Shaping a nanobody against an anchovy caspase b-like protein

The target is a caspase b-like protein from the European anchovy, Engraulis encrasicolus, and the sequence used here may represent a single domain of it.

Target sequence: MEQTVDPDLKEVLRKTLDDLDERAFKSFKRDLRDQKKIPWSQLETADRDDTVDLMVQVYTSEAGDVMLSILLKIGQNQLAHDLNRNLISDQESQHLAIGEG

Starting nanobody (VHH) sequence: QVQLQESGGGLVQPGGSLRLSCAASGRLSSSQIVSWFRQAPGKEREFVAVAVFPLGITFYADSVQGRFTVSRDDAKNTVYLQMNSLKPEDTAVYYCAIFPRRSSSYRPMYWGQGTQVTVSA

Here is the predicted structure of the unmutated complex.
């Protein structure tokens, strides 16, 4: 069930969360909680690095799409745009590593 | 290229229901993010809902939580917004949007033309 996740994915997600202020980051974590895939006991005390790790563990290669969706919900439209651009690059890297199309 | 067509808007009494459709022309990837926004007269556009497919993960604005539901019909390549218990404050033009993947140097959201929903007391 485990897939090796591109290390660049975690970095892209971490940089995105770094641009959230503390109020937005708390809102982001509450929306993650509401999906009931990550217990609040883990999310409540998670910093940005912890949160990225948890998202990648649970959502694997889809973690970026989940983050982007929450950014839309909390009104961070420019961050969602920036993230989407960077995710496209990461998915190309994963596709290229698989090799042949 | 993907083109979006909203439909299903109309006039409804408070407490009523409507189902909006967002049909995509062209090929969509199996994985996609579909969002709904709305804009009332004199107000800024606001987030309504988003869904991540195929995971089925959804997020809703607090003002619509529990009343609106996003779903997808894979056979028809169509996403729906089911709107129940409608209130006058839900009156707005509703837009669907999809994040395009990789194929363009273009905005992260591609908007449809919108469909009017009017909830009159």
């Amino acid at each position: 069930m485990e897939q090796t996740v591109d290390p660049d994915l975690k970095e892209v997600l971490r940089k995105t969360l770094d641009d959230l202020d503390e109020r937005a980051f708390k809102s982001f974590k509450r929306d993650l909680r509401d999906q009931k895939k990550i217990p609040w006991s883990q999310l409540e005390t998670a910093d940005r690095d912890d949160t990225v790790d948890l998202m990648v563990q649970v959502y694997t290669s889809e973690a970026g799409d989940v983050m982007l969706s929450i950014l839309l919900k909390i009104g961070q439209n420019q961050l969602a745009h920036d993230l989407n651009r960077n995710l496209i690059s990461d998915q190309e890297s994963q596709h290229l590593a698989i090799g042949e199309g | 290229q993907v083109q979006l067509q909203e439909s299903g808007g109309g006039l409804v009494q408070p407490g009523g229901s409507l189902r909006l459709s967002c049909a995509a022309s062209g090929r969509l990837s199996s994985s996609q993010i579909v969002s709904w926004f709305r804009q009332a007269p004199g107000k800024e556009r606001e987030f309504v809902a988003v869904a991540v497919f195929p995971l089925g993960i959804t997020f809703y604005a607090d003002s619509v939580q529990g009343r609106f539901t996003v779903s997808r019909d894979d056979a028809k390549n169509t996403v729906y917004l089911q709107m129940n218990s409608l209130k006058p404050e839900d009156t707005a033009v509703y837009y669907c949007a999809i994040f395009p993947r990789r194929s363009s140097s273009y905005r992260p959201m591609y908007w449809g033309q919108g469909t009017q929903v009017t909830v009159s007391a």

The site lies on the target's helices and includes acidic Glu62 and Asp65, hydrophobic Leu68, Leu72 and Ile88, polar Gln35, Ser69, His81 and Asn84, and basic Lys73. The nanobody meets it with its three binding loops, CDR1 to CDR3, and part of its framework. All structures and binding effects described here are computed, not measured.

Numbering runs sequentially along each chain, without an antibody scheme. Below, residues belong to the binder unless assigned to the target. Each mutant is made from, and compared with, the best design so far.

Gly56Asp, Arg102Lys and Pro108Glu together are predicted to be neutral for binding. In CDR3, Glu108 gains a hydrogen bond to target His81, while Lys102 loses the arginine's packing on target Ile88. Position 56 in CDR2 makes no lasting contact either way. Gain and loss may cancel, and the starting design stays.

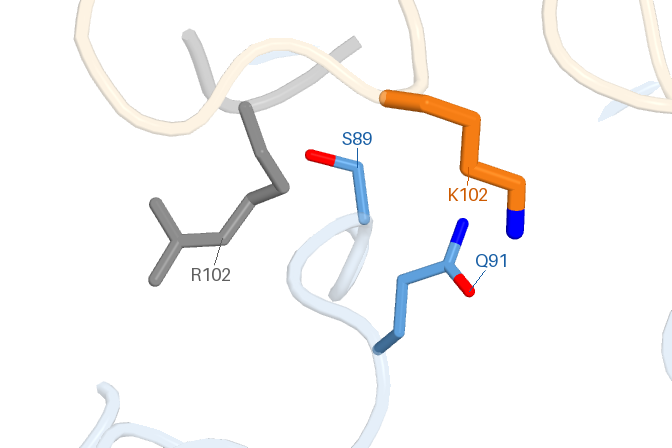
Arg102Lys near target Ser89 and Gln91, with the old binder laid onto the new pose; close-ups show old side chains in gray, new ones in orange and target residues in blue. Each close-up shows one of several predicted models, with close polar atoms joined by dashes; only those that persist from model to model count as bonds in the text.

Pro108Gly makes the modelled binder stickier toward the target. The proline has no steady contact and glycine only grazes target His81, but elsewhere in CDR3, Phe99 now packs against target Ala80 and Tyr106 against target Asn84. A more flexible backbone probably lets these neighbors settle. Gly108 is carried forward.

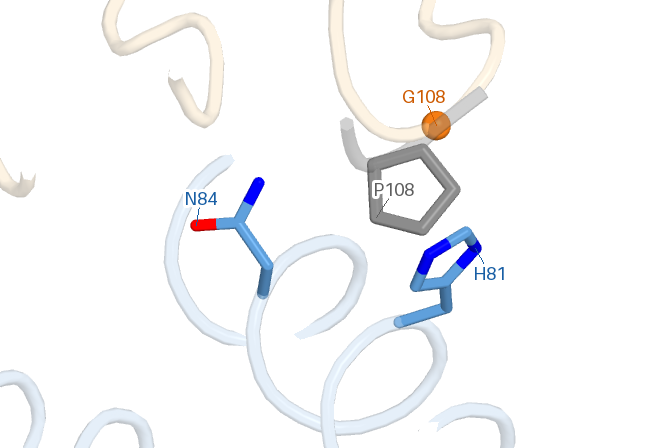
Pro108Gly beside target His81 and Asn84.

The model says Ser35Phe, Tyr106Arg and Met109Ile greatly weaken the interface. Phe35 in CDR1 presses on target Leu72, but position 109 in CDR3 lets go of target Leu72 and His81. Arg106 lacks the tyrosine's hydrogen bond to target Asn84 and its packing on target Asn84, Arg85 and Ile88. The binder shifts position, and the blame cannot be apportioned.

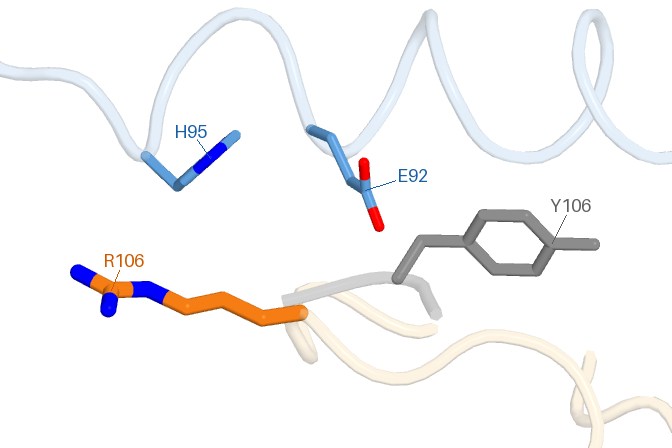
Tyr106Arg near target Glu92 and His95, with the old binder laid onto the new pose.

After Val52Lys, Leu55Asn and Phe99Tyr, predicted affinity is sharply reduced. Lys52 in CDR2 forms salt bridges with target Glu62 and Asp65, but Asn55 loses the leucine's contact with target Glu62, and Tyr99 loses target Leu72, Ala80 and His81. Charged groups must shed water to pair, so the bridges may not repay the lost packing.

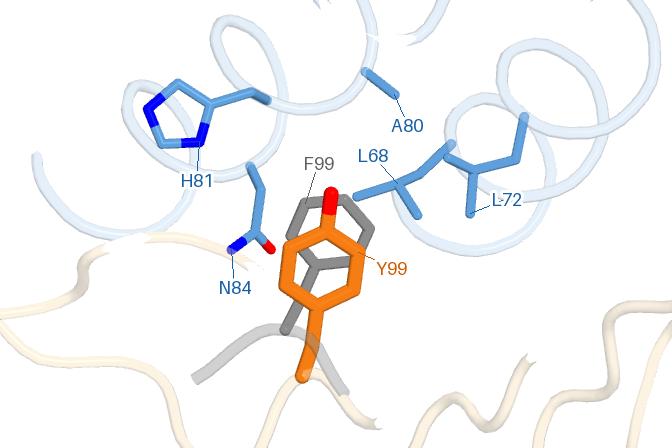
Phe99Tyr among target Leu68, Leu72, Ala80, His81 and Asn84.

Leu55Val with Gly108Pro is computed to destabilize binding. Valine still reaches target Glu62, but Phe99 slips from target Ala80 and His81, and Tyr106 stops packing on target Asn84. This undoes the gains seen with glycine, making the restored proline the likelier cause.

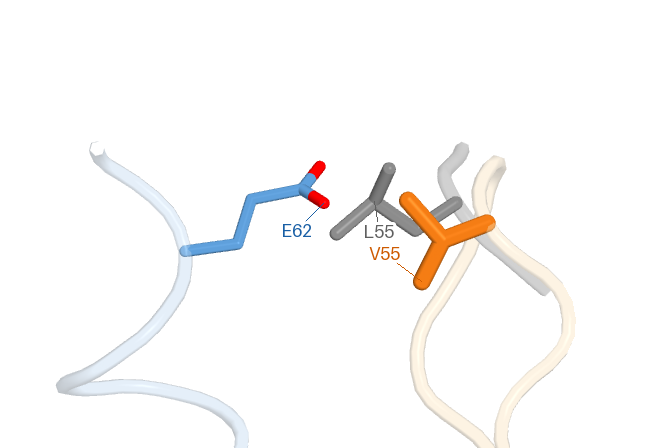
Leu55Val beside target Glu62.

Gly108Ser is predicted to leave the binder less sticky. Only a light touch on target His81 disappears, so the contacts explain little. The loop may need a backbone shape that glycine adopts most easily.

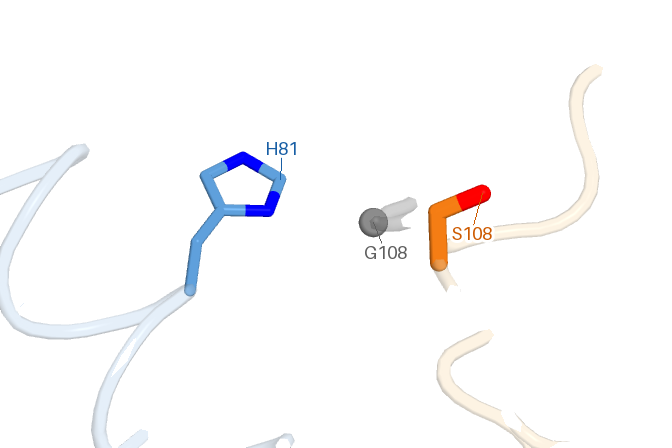
Gly108Ser beside target His81.

In the model, Arg102Ile and Tyr106Thr leave the interface about as strong as before. Position 102 only brushes the target with either side chain, while Thr106 gives up the tyrosine's contacts with target Asn84, Arg85 and Ile88. Those contacts seem less important than they look. Neither substitution is kept.

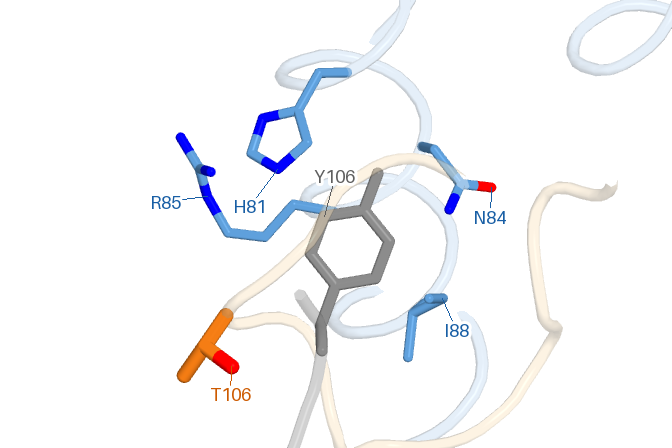
Tyr106Thr with target His81, Asn84, Arg85 and Ile88.

With Phe99Leu and Tyr106Ala, expected affinity falls steeply. Phe99 spans target Leu68, Leu72, Ala80, His81 and Asn84, whereas leucine retains only the asparagine. Ala106 just skims target Ile88. Since the previous mutant tolerates losing Tyr106, the missing ring at 99 is the stronger suspect.

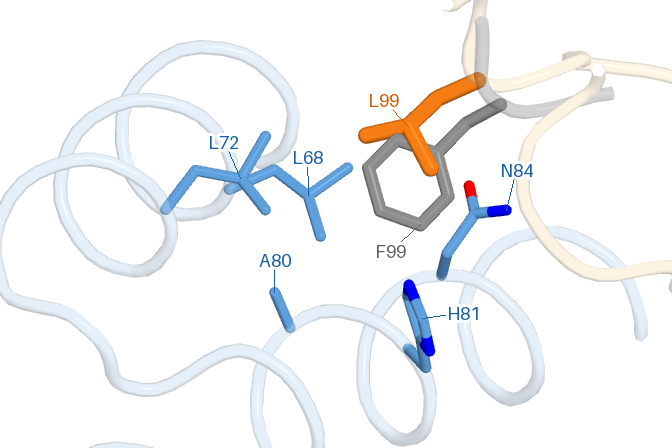
Phe99Leu among target Leu68, Leu72, Ala80, His81 and Asn84.

Phe59Met and Phe99Arg are predicted to be severely destabilizing for binding. Phe59 in CDR2 ordinarily lies across target Asp31, Gln35, Val66, Ser69, Ile70 and Lys73. With both rings gone, the binder cannot be placed reliably. Lost packing and a charge facing the target's leucines are both plausible causes.

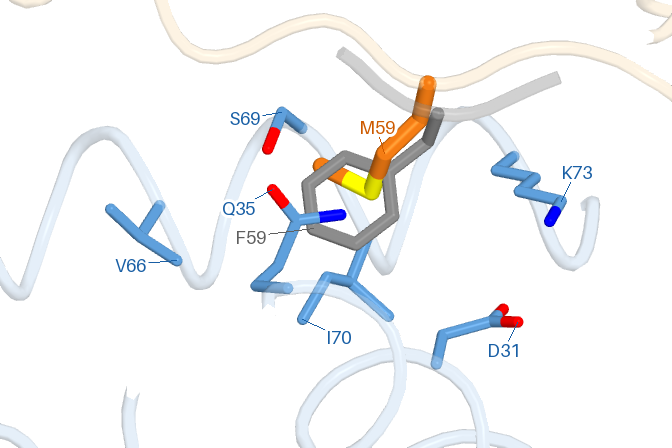
Phe59Met with target Asp31, Gln35, Val66, Ser69, Ile70 and Lys73.

Phe99Tyr alone makes the modelled binder about as sticky as before. Tyrosine holds target Leu68 and Asn84, though it loses the phenylalanine's other partners. An aromatic ring apparently suffices, which suggests that the earlier loss with Tyr99 involves Val52Lys, Leu55Asn or both. Phe99 stays.

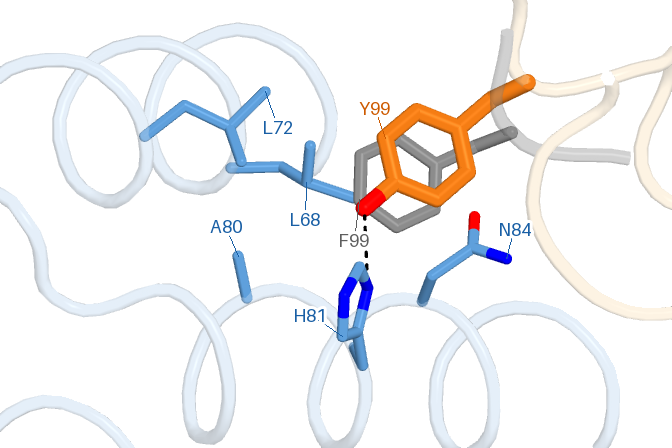
Phe99Tyr with target Leu68, Leu72, Ala80, His81 and Asn84.

According to the model, Ile33Pro and Arg107Tyr strengthen the interface. Pro33 in CDR1 keeps target Asp65 but releases target Leu68. In CDR3, where Arg107 has no steady partner, Tyr107 rests against target His81, Arg85 and Ile88, with a backbone hydrogen bond to the histidine. This new aromatic surface may outweigh some packing lost by Tyr106, although neither substitution is tested alone. Both are carried forward.

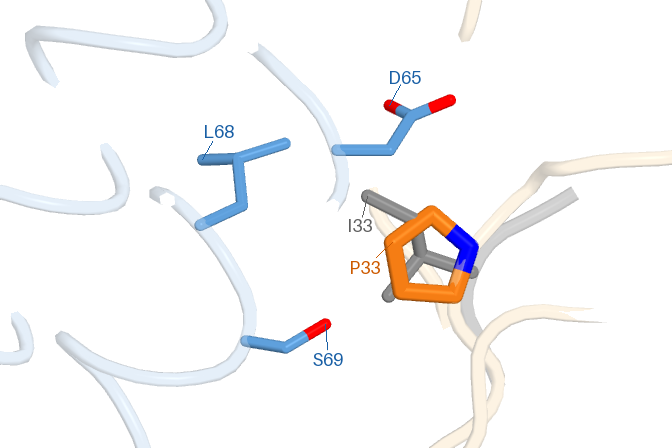
Ile33Pro near target Asp65, Leu68 and Ser69.

After Ile57Tyr and Phe99Gln, computed affinity is greatly reduced, and no dependable binding arrangement emerges. Ile57 in CDR2 normally sits against target Gln35 and Tyr59, where tyrosine might be too bulky. Glutamine also removes the ring at 99, a loss shared with other mutants that fare badly.

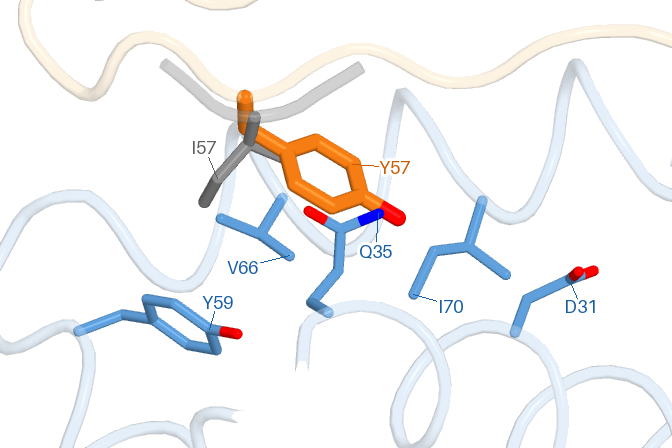
Ile57Tyr laid onto the earlier design's pose, near target Gln35, Tyr59 and Val66.

Val50Ile with Phe59Leu is predicted to destabilize binding. Ile50 in CDR2 meets target Ser69 just as valine does. Leu59 keeps much of the phenylalanine's footprint but misses target Gln35, and the backbone hydrogen bond from Thr58 to that glutamine also goes. The larger ring may secure this edge of the interface.

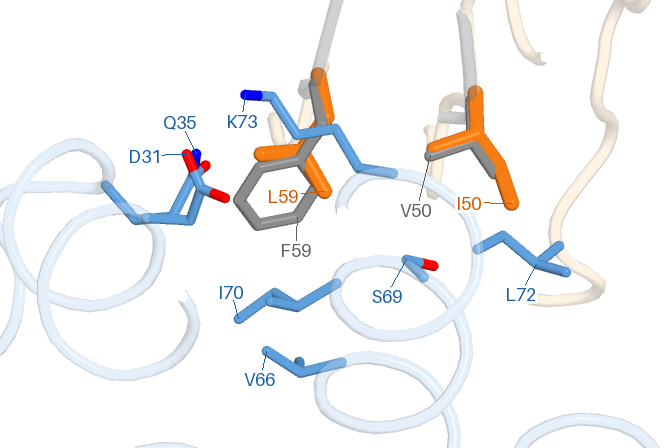
Phe59Leu and Val50Ile with target Asp31, Gln35, Ser69, Ile70 and Lys73.

Val50Asn renders the binder far less sticky in the prediction. Valine rests on target Ser69, whereas the mutant yields no trustworthy complex. Although the partner is polar, this spot is probably enclosed, leaving an amide without the hydrogen bonds it would have in water.

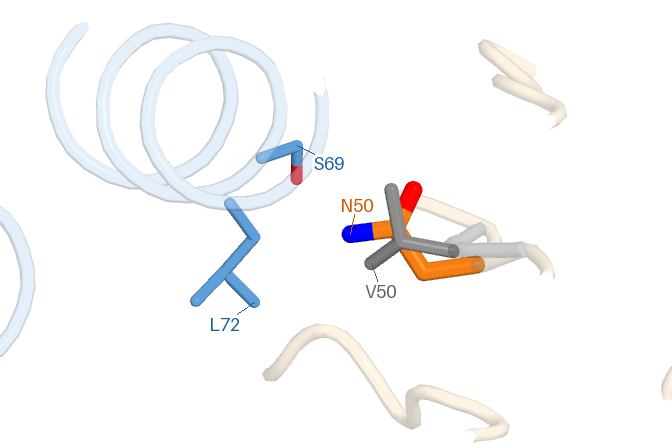
Val50Asn laid onto the earlier design's pose, near target Ser69 and Leu72.

The model finds that Val52Ile, Arg102Leu and Ser103Ile leave interface strength essentially intact. Ile52 keeps target Asp65 and adds target Val66, while position 102 remains marginal. In CDR3, Ile103 trades the serine's hydrogen bond to target Glu92 for packing on target Ile88 and Glu92. Tyr107 loses its backbone hydrogen bond, perhaps offsetting the gains, and nothing is kept.

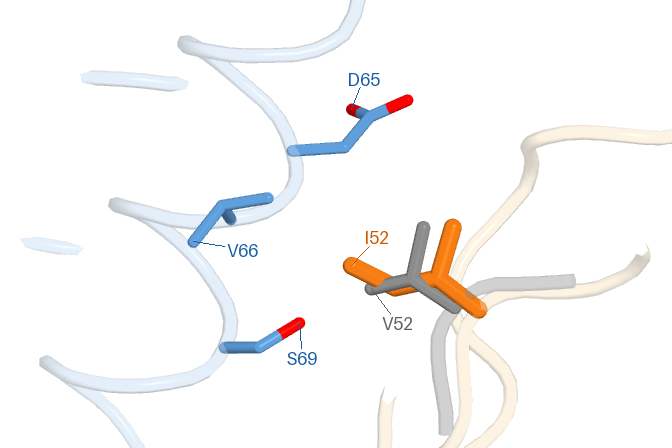
Val52Ile beside target Asp65, Val66 and Ser69.

Following Leu55Arg and Ser103Gly, predicted affinity is about unchanged. Arg55 adds a salt bridge to target Glu62 and a hydrogen bond to the backbone of target Tyr59. Gly103 loses target Glu92, and contacts elsewhere rearrange. The exchange appears even, and the best design so far stands.

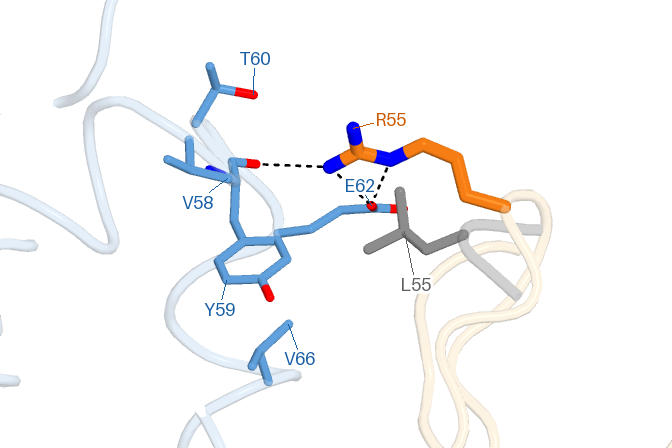
Leu55Arg near target Tyr59, Glu62 and Val66.

Ser103Pro is computed to be neutral for binding. Like isoleucine, proline replaces the serine's hydrogen bond with packing on target Ile88 and Glu92. Tyr107 and Gly108 lose their backbone hydrogen bonds to target His81, which may cancel any benefit. This mutant is not adopted.

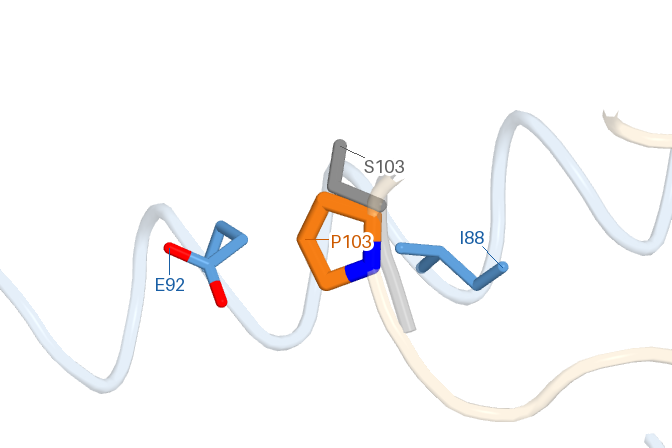
Ser103Pro beside target Ile88 and Glu92.

Ser35Gln, Arg102Pro and Gly108Leu make the modelled binder much less sticky. Gln35 leans on target Leu72 while Met109 loses it, suggesting crowding. Pro102 hardly meets the target, and Leu108 lacks the glycine's backbone hydrogen bond to target His81. The result echoes earlier losses on enlarging positions 35 and 108 without separating them.

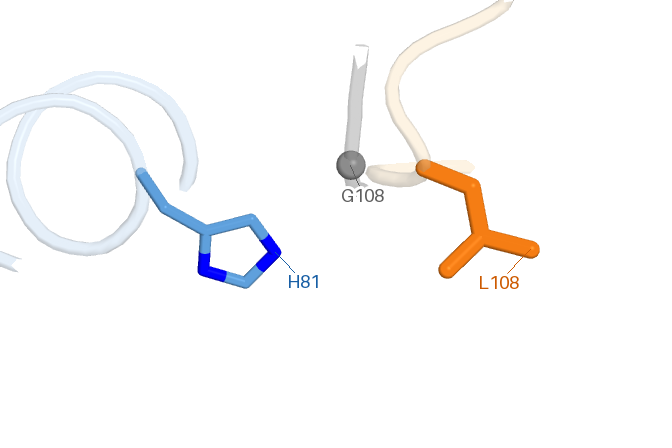
Gly108Leu beside target His81.

The model says Val52Ile, Pro54Ser and Ser103Pro strengthen the interface. Ile52 again reaches target Val66, and Pro103 lies against target Ile88 and Glu92. In CDR2, Ser54 forms a hydrogen bond to target Glu62 where proline has no steady contact, and Leu55 gains target Tyr59. Because the other two substitutions appear in neutral mutants, Ser54 is the likeliest contributor, though it may depend on them. All three are kept.

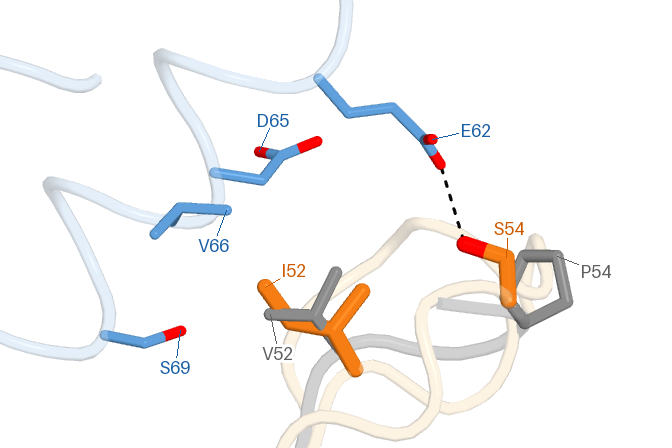
Val52Ile and Pro54Ser with target Glu62, Asp65, Val66 and Ser69.

This mutant is the best design overall, combining Ile33Pro, Val52Ile, Pro54Ser, Ser103Pro, Arg107Tyr and Pro108Gly. It is predicted to bind far better than the starting nanobody, and its interface is modelled with confidence.

Final sequence: QVQLQESGGGLVQPGGSLRLSCAASGRLSSSQPVSWFRQAPGKEREFVAVAIFSLGITFYADSVQGRFTVSRDDAKNTVYLQMNSLKPEDTAVYYCAIFPRRPSSYYGMYWGQGTQVTVSA

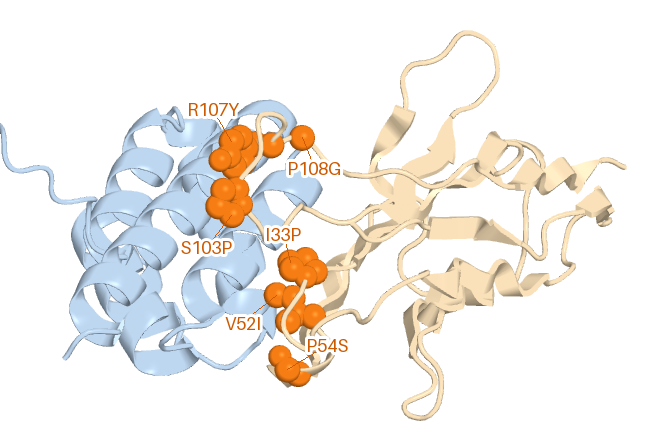
The final complex, with the target in pale blue, the binder in pale orange and side chains that differ from the start as orange spheres.

For this target, the predictions favor an aromatic and hydrophobic core: phenylalanine or tyrosine at 99 by target Leu68 and Asn84, phenylalanine at 59 reaching from target Gln35 to Lys73, and a small nonpolar side chain at 50 against target Ser69. They also favor glycine at 108 and, as parts of combined substitutions, tyrosine at 107 against target Arg85 and Ile88 and a small hydrogen bond donor at 54 beside target Glu62. Salt bridges from Asp62 to target Lys73 and from Arg101 to target Asp65 persist, though their worth is untested.

Positions 102 and 103 accept varied side chains, and added salt bridges to the target's acidic residues bring no predicted gain in the combinations tried. The predictions argue against removing the rings at 59 and 99, placing a polar amide at 50, replacing Gly108 and, less certainly, adding bulk at 35.